Nanobody variants against a chagasin domain protein from Niabella

The chemical problem at this site was to cover several kinds of surface with one binder: strands with backbone groups open to hydrogen bonding, a glycine-rich loop with little side chain to grip, a charged loop, and exposed hydrophobic residues. The target was the proteinase inhibitor I42 chagasin domain-containing protein from Niabella, and the binder was a 120-residue nanobody.

Target sequence: MEKKITLQIGETVQLQLESLGGAGYSWVIAQNDEQVTGVKLSGTEREPRKNEPVGGSSVTNVSVIGTGKGVSSIKLEQKRIWETDKEPLKTVVIEATVV

Starting nanobody: EVQLVESGGGLVQPGGSLRLSCAASGFTFSDYYMHWVRQAPGKGLEWIGRISRLGYTDYAPSLKSLVTISRDNSKNTLYLQMNSLRAEDTATYYCVREPDGHVRHADPHWGQGTTVTVSS

Predicted structure:
Amino acid sequence: MEKKITLQIGETVQLQLESLGGAGYSWVIAQNDEQVTGVKLSGTEREPRKNEPVGGSSVTNVSVIGTGKGVSSIKLEQKRIWETDKEPLKTVVIEATVV
Amino acid sequence: EVQLVESGGGLVQPGGSLRLSCAASGFTFSDYYMHWVRQAPGKGLEWIGRISRLGYTDYAPSLKSLVTISRDNSKNTLYLQMNSLRAEDTATYYCVREPDGHVRHADPHWGQGTTVTVSS
């Protein structure tokens, strides 16, 4: 999946990615130009509701902040942390232009 | 220095139970998601489950009814309770710290493992 975003220096854009916690997948930052963008991945922490499926995950939050003018090709990969030699399950590319 | 030290492995009979521990040091344990992963002799790595910072768990579907992961953040200790043990549960069991979500190309930290042998 590929997304294009434009942001000013100091501006933050939030995105959400589907989590697959019951299968052991996590999102990781594979590529980012840190002179142009800052990237943070975090999971949503919450108590399951009474009727929710056991072991359910919700979303992984992605914060992108513009830190310098330019273009950053941000690559996020959904991987099992113990499978270093395998292709990711999903890849998300964010082309961020900071003005 | 980040350290993860597993303990509690040994010989156990089929149908038995065992609790493994993982002592953590060198980092703020309560800030990290933790995993248990095992490797049977001659086999690949198998994910058992994960526990969040607040104690919420996800398990491999095939193991969900047999295992419980818990943590005691005041003791910097991760636990794996295993019940109704079978010969196929013979493996080396590792605790694994999930990478920091702020660091590009972050690698997980692994313990040395503890060995469980299920044999009559």
């Amino acid at each position: 999946m590929e997304k294009k975003i434009t942001l000013q220096i100091g501006e933050t854009v939030q995105l959400q990615l589907e989590s697959l916690g019951g299968a052991g997948y996590s999102w990781v930052i594979a590529q980012n130009d840190e002179q142009v963008t800052g990237v943070k991945l975090s999971g949503t922490e919450r108590e399951p509701r009474k009727n929710e499926p056991v072991g359910g995950s919700s979303v992984t939050n992605v914060s992108v902040i513009g830190t310098g003018k330019g273009v950053s090709s941000i690559k996020l990969e959904q991987k099992r942390i113990w499978e270093t030699d395998k292709e990711p399950l999903k890849t998300v590319v964010i082309e961020a232009t900071v003005v | 220095e980040v350290q993860l030290v597993e303990s509690g492995g040994g010989l156990v009979q089929p149908g038995g139970s065992l609790r493994l521990s993982c002592a953590a040091s060198g980092f703020t344990f309560s800030d990290y998601y933790m995993h248990w992963v095992r490797q049977a002799p001659g086999k690949g790595l198998e994910w058992i489950g994960r526990i969040s910072r607040l104690g919420y768990t996800d398990y491999a579907p095939s193991l969900k009814s047999l295992v419980t992961i818990s943590r005691d953040n005041s003791k910097n200790t991760l636990y794996l309770q295993m019940n109704s043990l079978r010969a196929e549960d013979t493996a080396t069991y590792y605790c694994v710290r999930e990478p920091d979500g702020h660091v590009r190309h972050a690698d997980p930290h692994w313990g040395q493992g503890t060995t469980v042998t299920v044999s009559s």

All structures and outcomes here came from computational prediction, and real binding may differ. Numbering runs sequentially along each chain and follows no antibody scheme.

In the starting model, CDR2 faced the target's G21–G24 and E45–E47 loop segments. CDR3 made backbone hydrogen bonds with target I29 and L41 and lay against I81, while framework residues met target W82. Each trial introduced swaps into the working design, meaning the best nanobody so far, and was compared with it.

1. Introduced into the starting binder, Y59T conserved the predicted affinity. This CDR2 tyrosine had only grazed target G22, and threonine made no lasting contact. Hydrogen bonds from binder Y33 to target E45 and from binder R50 to the target Y25 backbone disappeared without evident cost. The swap was not kept.

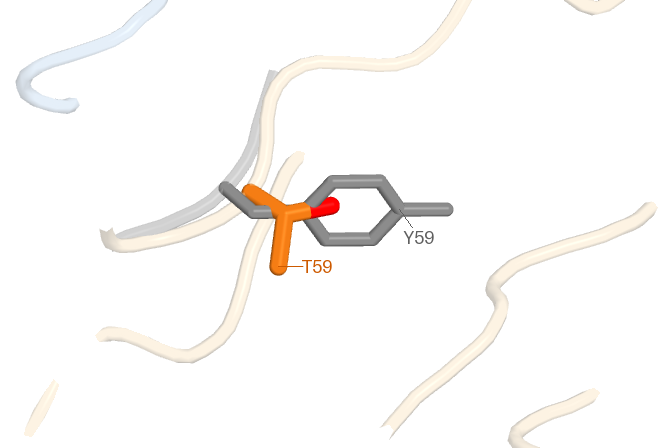
Y59T, with the old side chain gray and the new one orange; target residues, blue in close-ups, are too distant to be drawn here. Dashes in these pictures mark polar contacts in a single prediction; the discussion ignores those that don't recur across predictions.

2. For D58R with H102Y, the model indicated impaired binding, and both were dropped. In CDR2, D58 had rested against target G21 and G22, and in CDR3, H102 had lain against target K40. The variant could not be placed reliably on the target. Either larger side chain might have crowded its site, but their effects could not be separated.

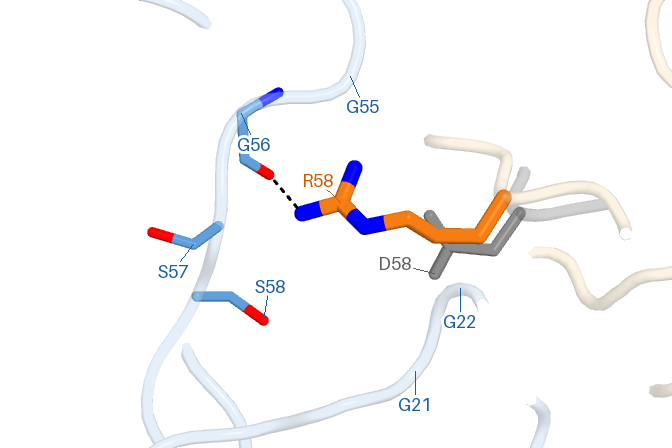
D58R with target G21, G22 and G55 through S58.

3. The E98P variant was predicted to be the weaker binder and was set aside. E98 in CDR3 had made only glancing contact with target S26 and I81, yet with proline there the complex had no dependable arrangement. Proline removes the carboxylate and restricts the backbone, and either change could have unsettled the loop.

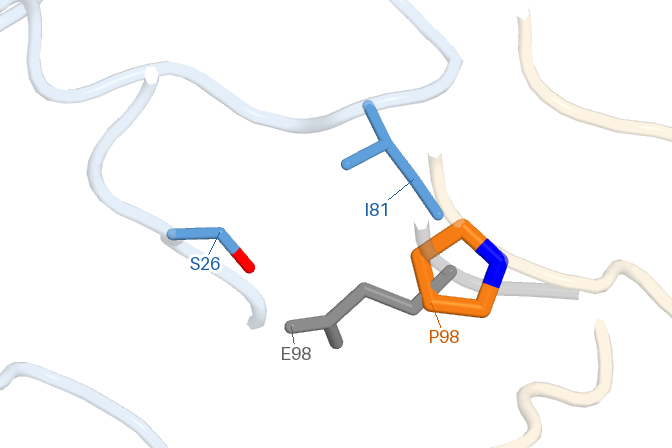
E98P laid onto the earlier design's pose, with target S26 and I81.

4. R50K left the computed affinity about the same, so arginine stayed. From CDR2 it had hydrogen-bonded to target S26 and the backbone of G21 and Y25, whereas lysine merely brushed Y25 and S26. A new hydrogen bond from binder D58 to the target G22 backbone may have offset the loss.

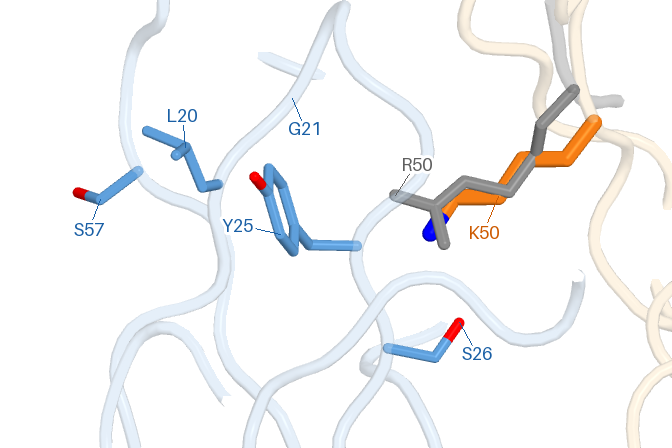
R50K with target L20, G21, Y25, S26 and S57.

5. Modelling H102I showed essentially unaltered binding, and it was not adopted. Isoleucine lay against target K40 as histidine had, and binder Y33 gained packing against target E45. The imidazole ring therefore seemed dispensable, while a purely hydrophobic replacement offered no advantage.

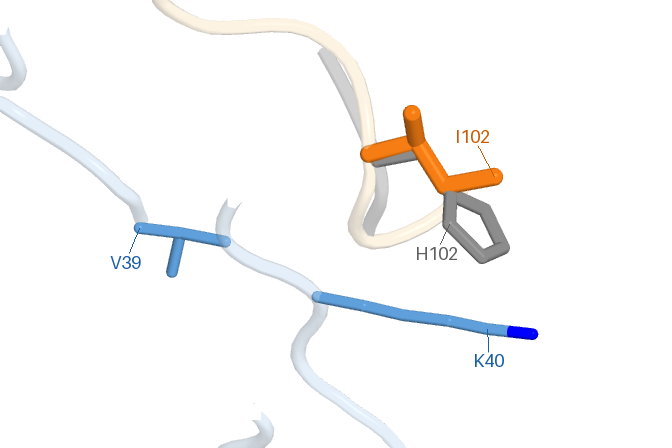
H102I with target V39 and K40.

6. The H102T variant was the stronger binder in the prediction and became the working design. Threonine kept the contact with target K40. Elsewhere, binder R53 gained a hydrogen bond to the target G43 backbone, and binder Y33 lost its bond to target E45. A small polar side chain may have suited the lysine's surroundings better than histidine or isoleucine did, although the local contacts did not explain the gain.

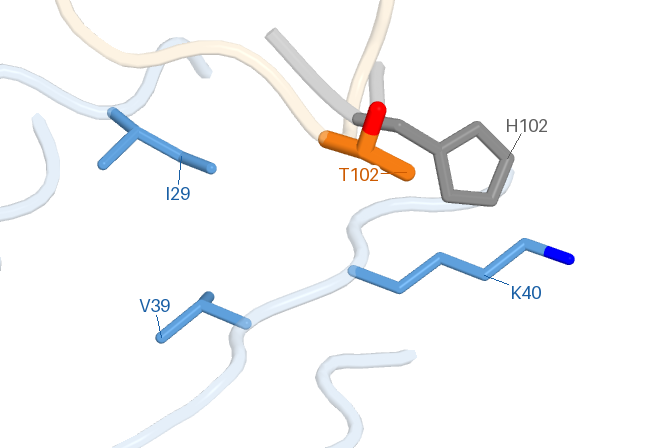
H102T with target I29, V39 and K40.

7. Introduced into this new working design, P108F compromised the predicted affinity and was dropped. The CDR3 proline had sat against target I81, as had binder H35 and P99, and the variant's placement was uncertain. Phenylalanine may have been too bulky for that cluster, or the loop may have needed proline's rigidity.

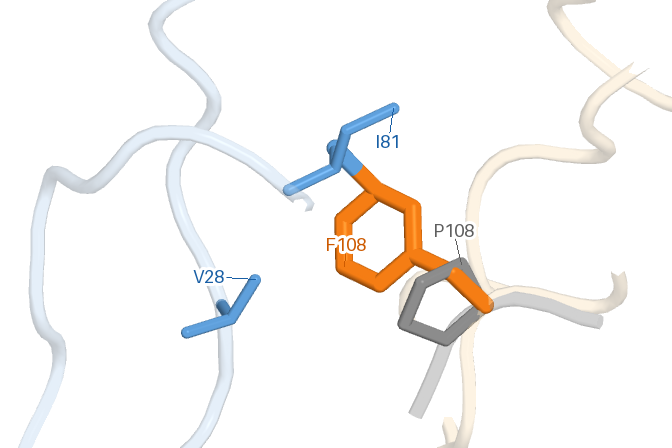
P108F with target V28 and I81.

8. For Y56R, the model gave impaired binding, so tyrosine stayed. Its ring had extended from CDR2 along target R46 and E47, while arginine only skimmed R46 and P48. Lost packing was a plausible cause, perhaps compounded by placing a positive charge near the target's arginine.

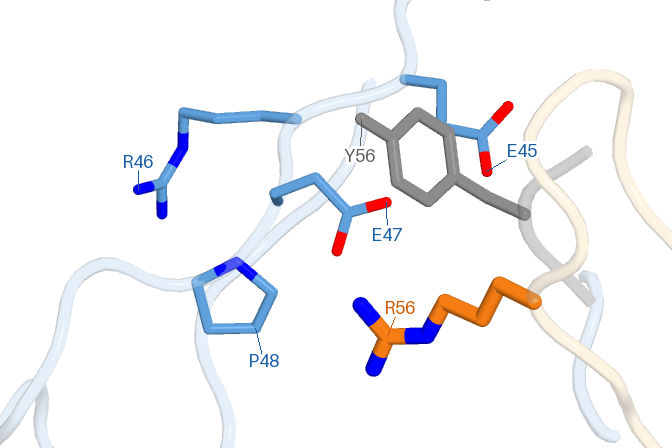
Y56R with target E45, R46, E47 and P48.

9. The E98S variant was predicted to be a far weaker binder and was discarded. In the working design, E98 now hydrogen-bonded to target S26, but with serine no trustworthy binding geometry emerged. Since serine lacks proline's backbone restriction, the two results together suggested that glutamate's reach or charge mattered.

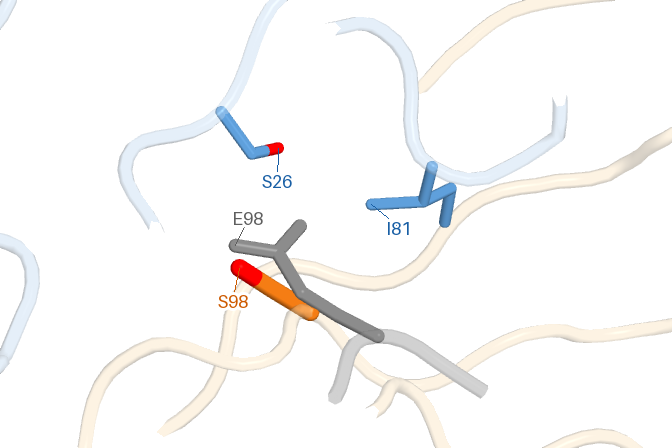
E98S with target S26 and I81.

10. Y56D lowered the computed affinity and was not kept. Aspartate traded tyrosine's packing against target R46 and E47 for a salt bridge with R46. Binder Y33 gained contact with target T44, but binder R53 and L54 lost their backbone hydrogen bonds to target E45, and R53 also lost its bond to target G43. With both charges faring worse, the ring seemed more useful here than an ion pair.

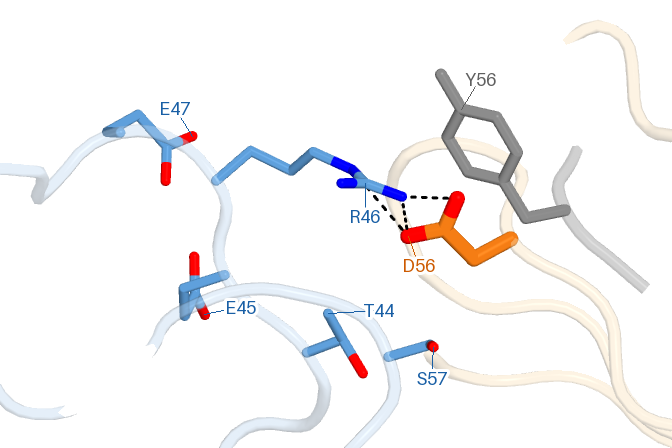
Y56D with target T44 through E47 and S57.

11. For S52R with R104V, the model indicated improved binding, and both entered the working design. In CDR2, serine's hydrogen bond to target E45 gave way to bonds from the longer arginine to target S58 and the T44 backbone. In CDR3, valine kept the contact with target I29, a natural hydrophobic partner, but gave up those with A30 and Q31. Binder R50 lost its bond to the target Y25 backbone. Neither swap was tested alone, so the credit belonged to the pair.

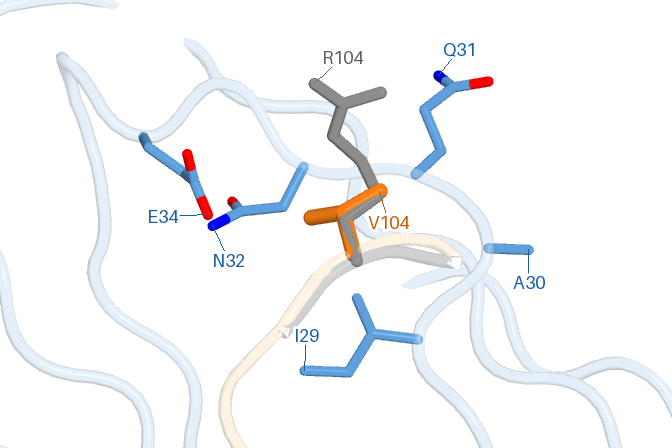
R104V with target I29, A30, Q31, N32 and E34.

12. The V96D variant came out as a much weaker binder in the prediction and was rejected. Valine, at the base of CDR3, had made a nonpolar contact with target I81, and the aspartate variant could not be positioned with confidence. A charge in this hydrophobic setting probably carried a heavy desolvation cost.

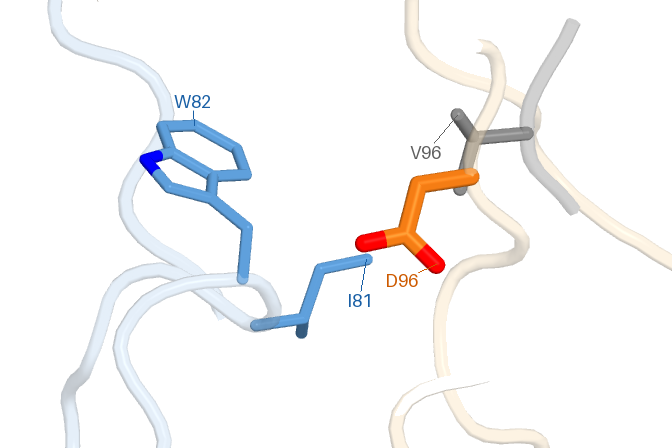
V96D with target I81 and W82.

13. R53N conserved the expected affinity, and the working design stood. The CDR2 arginine had hydrogen-bonded to the target G43 backbone and engaged target E45 through packing, a salt bridge and a backbone hydrogen bond. Asparagine held none of these steadily. The contacts did not account for this tolerance, though exposed polar interactions often gain little over those with water.

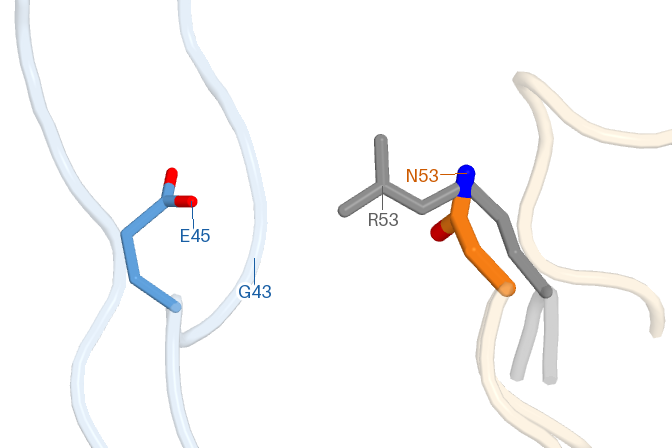
R53N with target G43 and E45.

14. With Y33W, modelled binding was about unchanged, and tyrosine was retained. In CDR1, tryptophan preserved the hydrogen bond to target E45 and exchanged a bond to the T44 backbone for packing against G43. Binder R50 regained its bond to target Y25, while binder L54 lost hold of target E45 and binder D58 of target G22. Gains and losses may have cancelled.

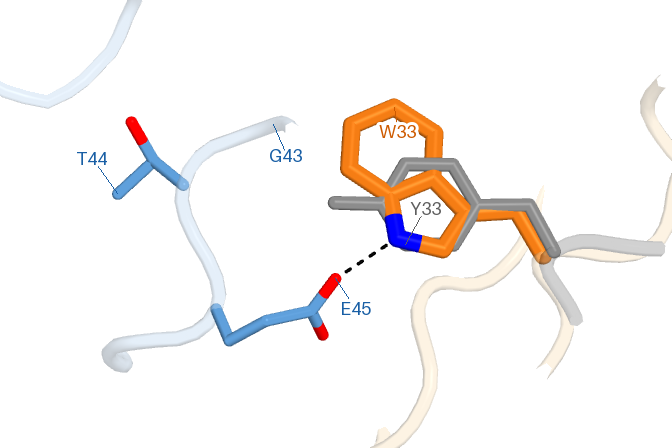
Y33W with target G43, T44 and E45.

15. The variant combining R52S and D58L was predicted to be neither stronger nor weaker and was not carried forward. The restored serine bonded to target E45 in place of arginine's partners, target T44 and S58. Leucine covered target G21 and G22 as aspartate had, and binder Y56 gained contact with target E45 and R46. Both swaps might have been neutral, or one might have masked the other.

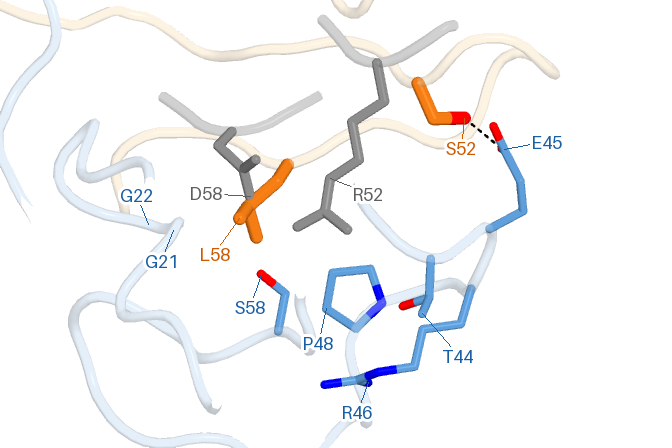
D58L and R52S with target G21, G22, T44, E45, R46, P48 and S58.

16. Introduced together, D58H and E98N compromised the predicted affinity and were dropped. Histidine stayed against target G21 and G22, but asparagine lost glutamate's hydrogen bond to target S26, touching it and I81 only lightly. Binder L54 also lost its backbone bond to target E45. The earlier results at binder position 98 made E98N the likelier cause, without excluding D58H.

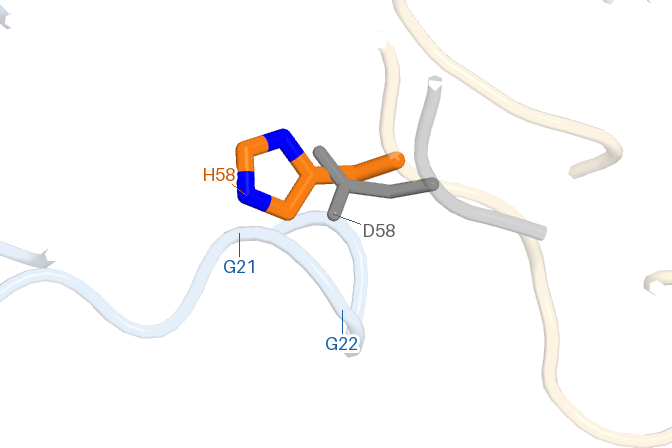
D58H with target G21 and G22.

17. For R53S, the model showed no clear change in binding, and arginine remained. Serine gave up the hydrogen bonds and salt bridge to target G43 and E45, leaving only a faint contact with E45. As with asparagine, this suggested that a well-connected side chain could contribute little overall.

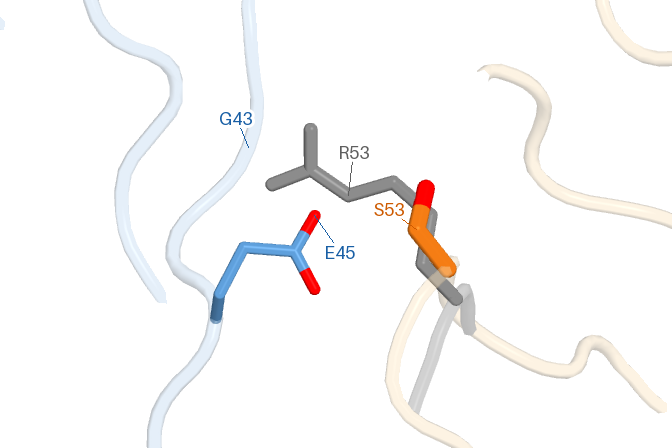
R53S with target G43 and E45.

18. The D58F variant was predicted to be the stronger binder and was adopted. Like aspartate, phenylalanine lay against target G21 and G22. Binder R50 gained hydrogen bonds to target S26 and the backbone of G21 and Y25, while binder R52 lost its bond to target T44. Glycines leave the flat peptide backbone exposed, so a broad nonpolar ring plausibly covered it better than a carboxylate did.

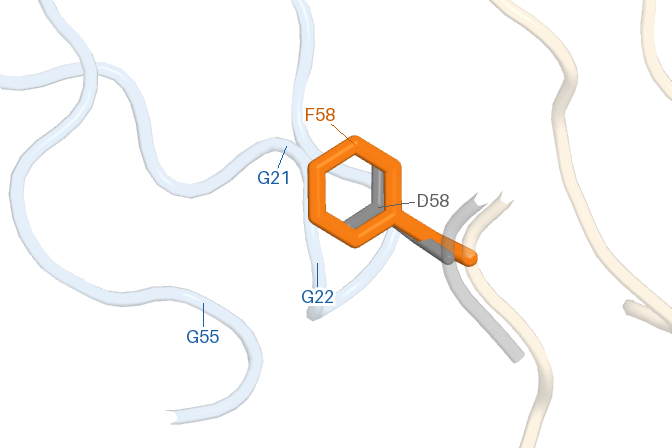
D58F with target G21, G22 and G55.

The best design overall came from trial 18 and carried S52R, D58F, H102T and R104V. It was predicted to bind far better than the starting nanobody, with moderate confidence in the modelled interface.

Final nanobody: EVQLVESGGGLVQPGGSLRLSCAASGFTFSDYYMHWVRQAPGKGLEWIGRIRRLGYTFYAPSLKSLVTISRDNSKNTLYLQMNSLRAEDTATYYCVREPDGTVVHADPHWGQGTTVTVSS

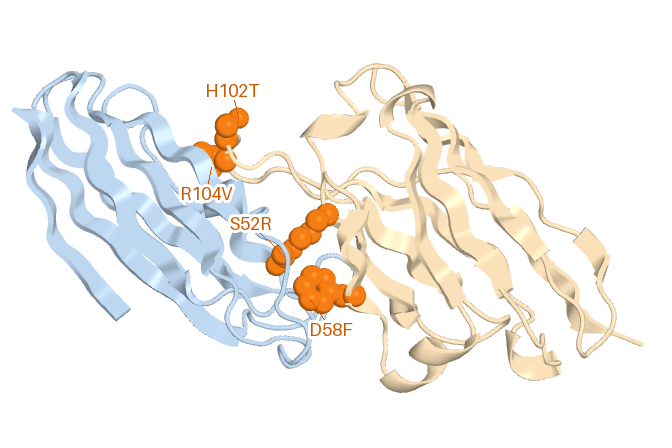
The whole final complex, with the target pale blue, the binder pale orange and the side chains that differ from the start as orange spheres.

Taken together, the predictions favored a binder that gave target I81 and W82 close, largely nonpolar cover. Binder H35, P99 and P108 met I81, and framework L45, W47 and W110 met W82, although of these only P108 was varied. Valine was preferred at binder position 96, and glutamate, able to reach target S26, at 98. Binder G101 and H105, also unvaried, supplied backbone hydrogen bonds to target L41 and I29.

Around that core, the predictions favored aromatic rings in CDR2, with F58 over the target's glycines and Y56 against its charged loop. They also favored a small polar threonine at binder position 102 beside target K40, and binder R52 and V104 as a pair. Binder positions 33, 50, 53 and 59 tolerated the swaps tried. The changes to avoid, by these predictions, were aspartate at 96, replacement of the glutamate at 98, a bulky ring at 108, and a charge of either sign in place of the tyrosine at 56.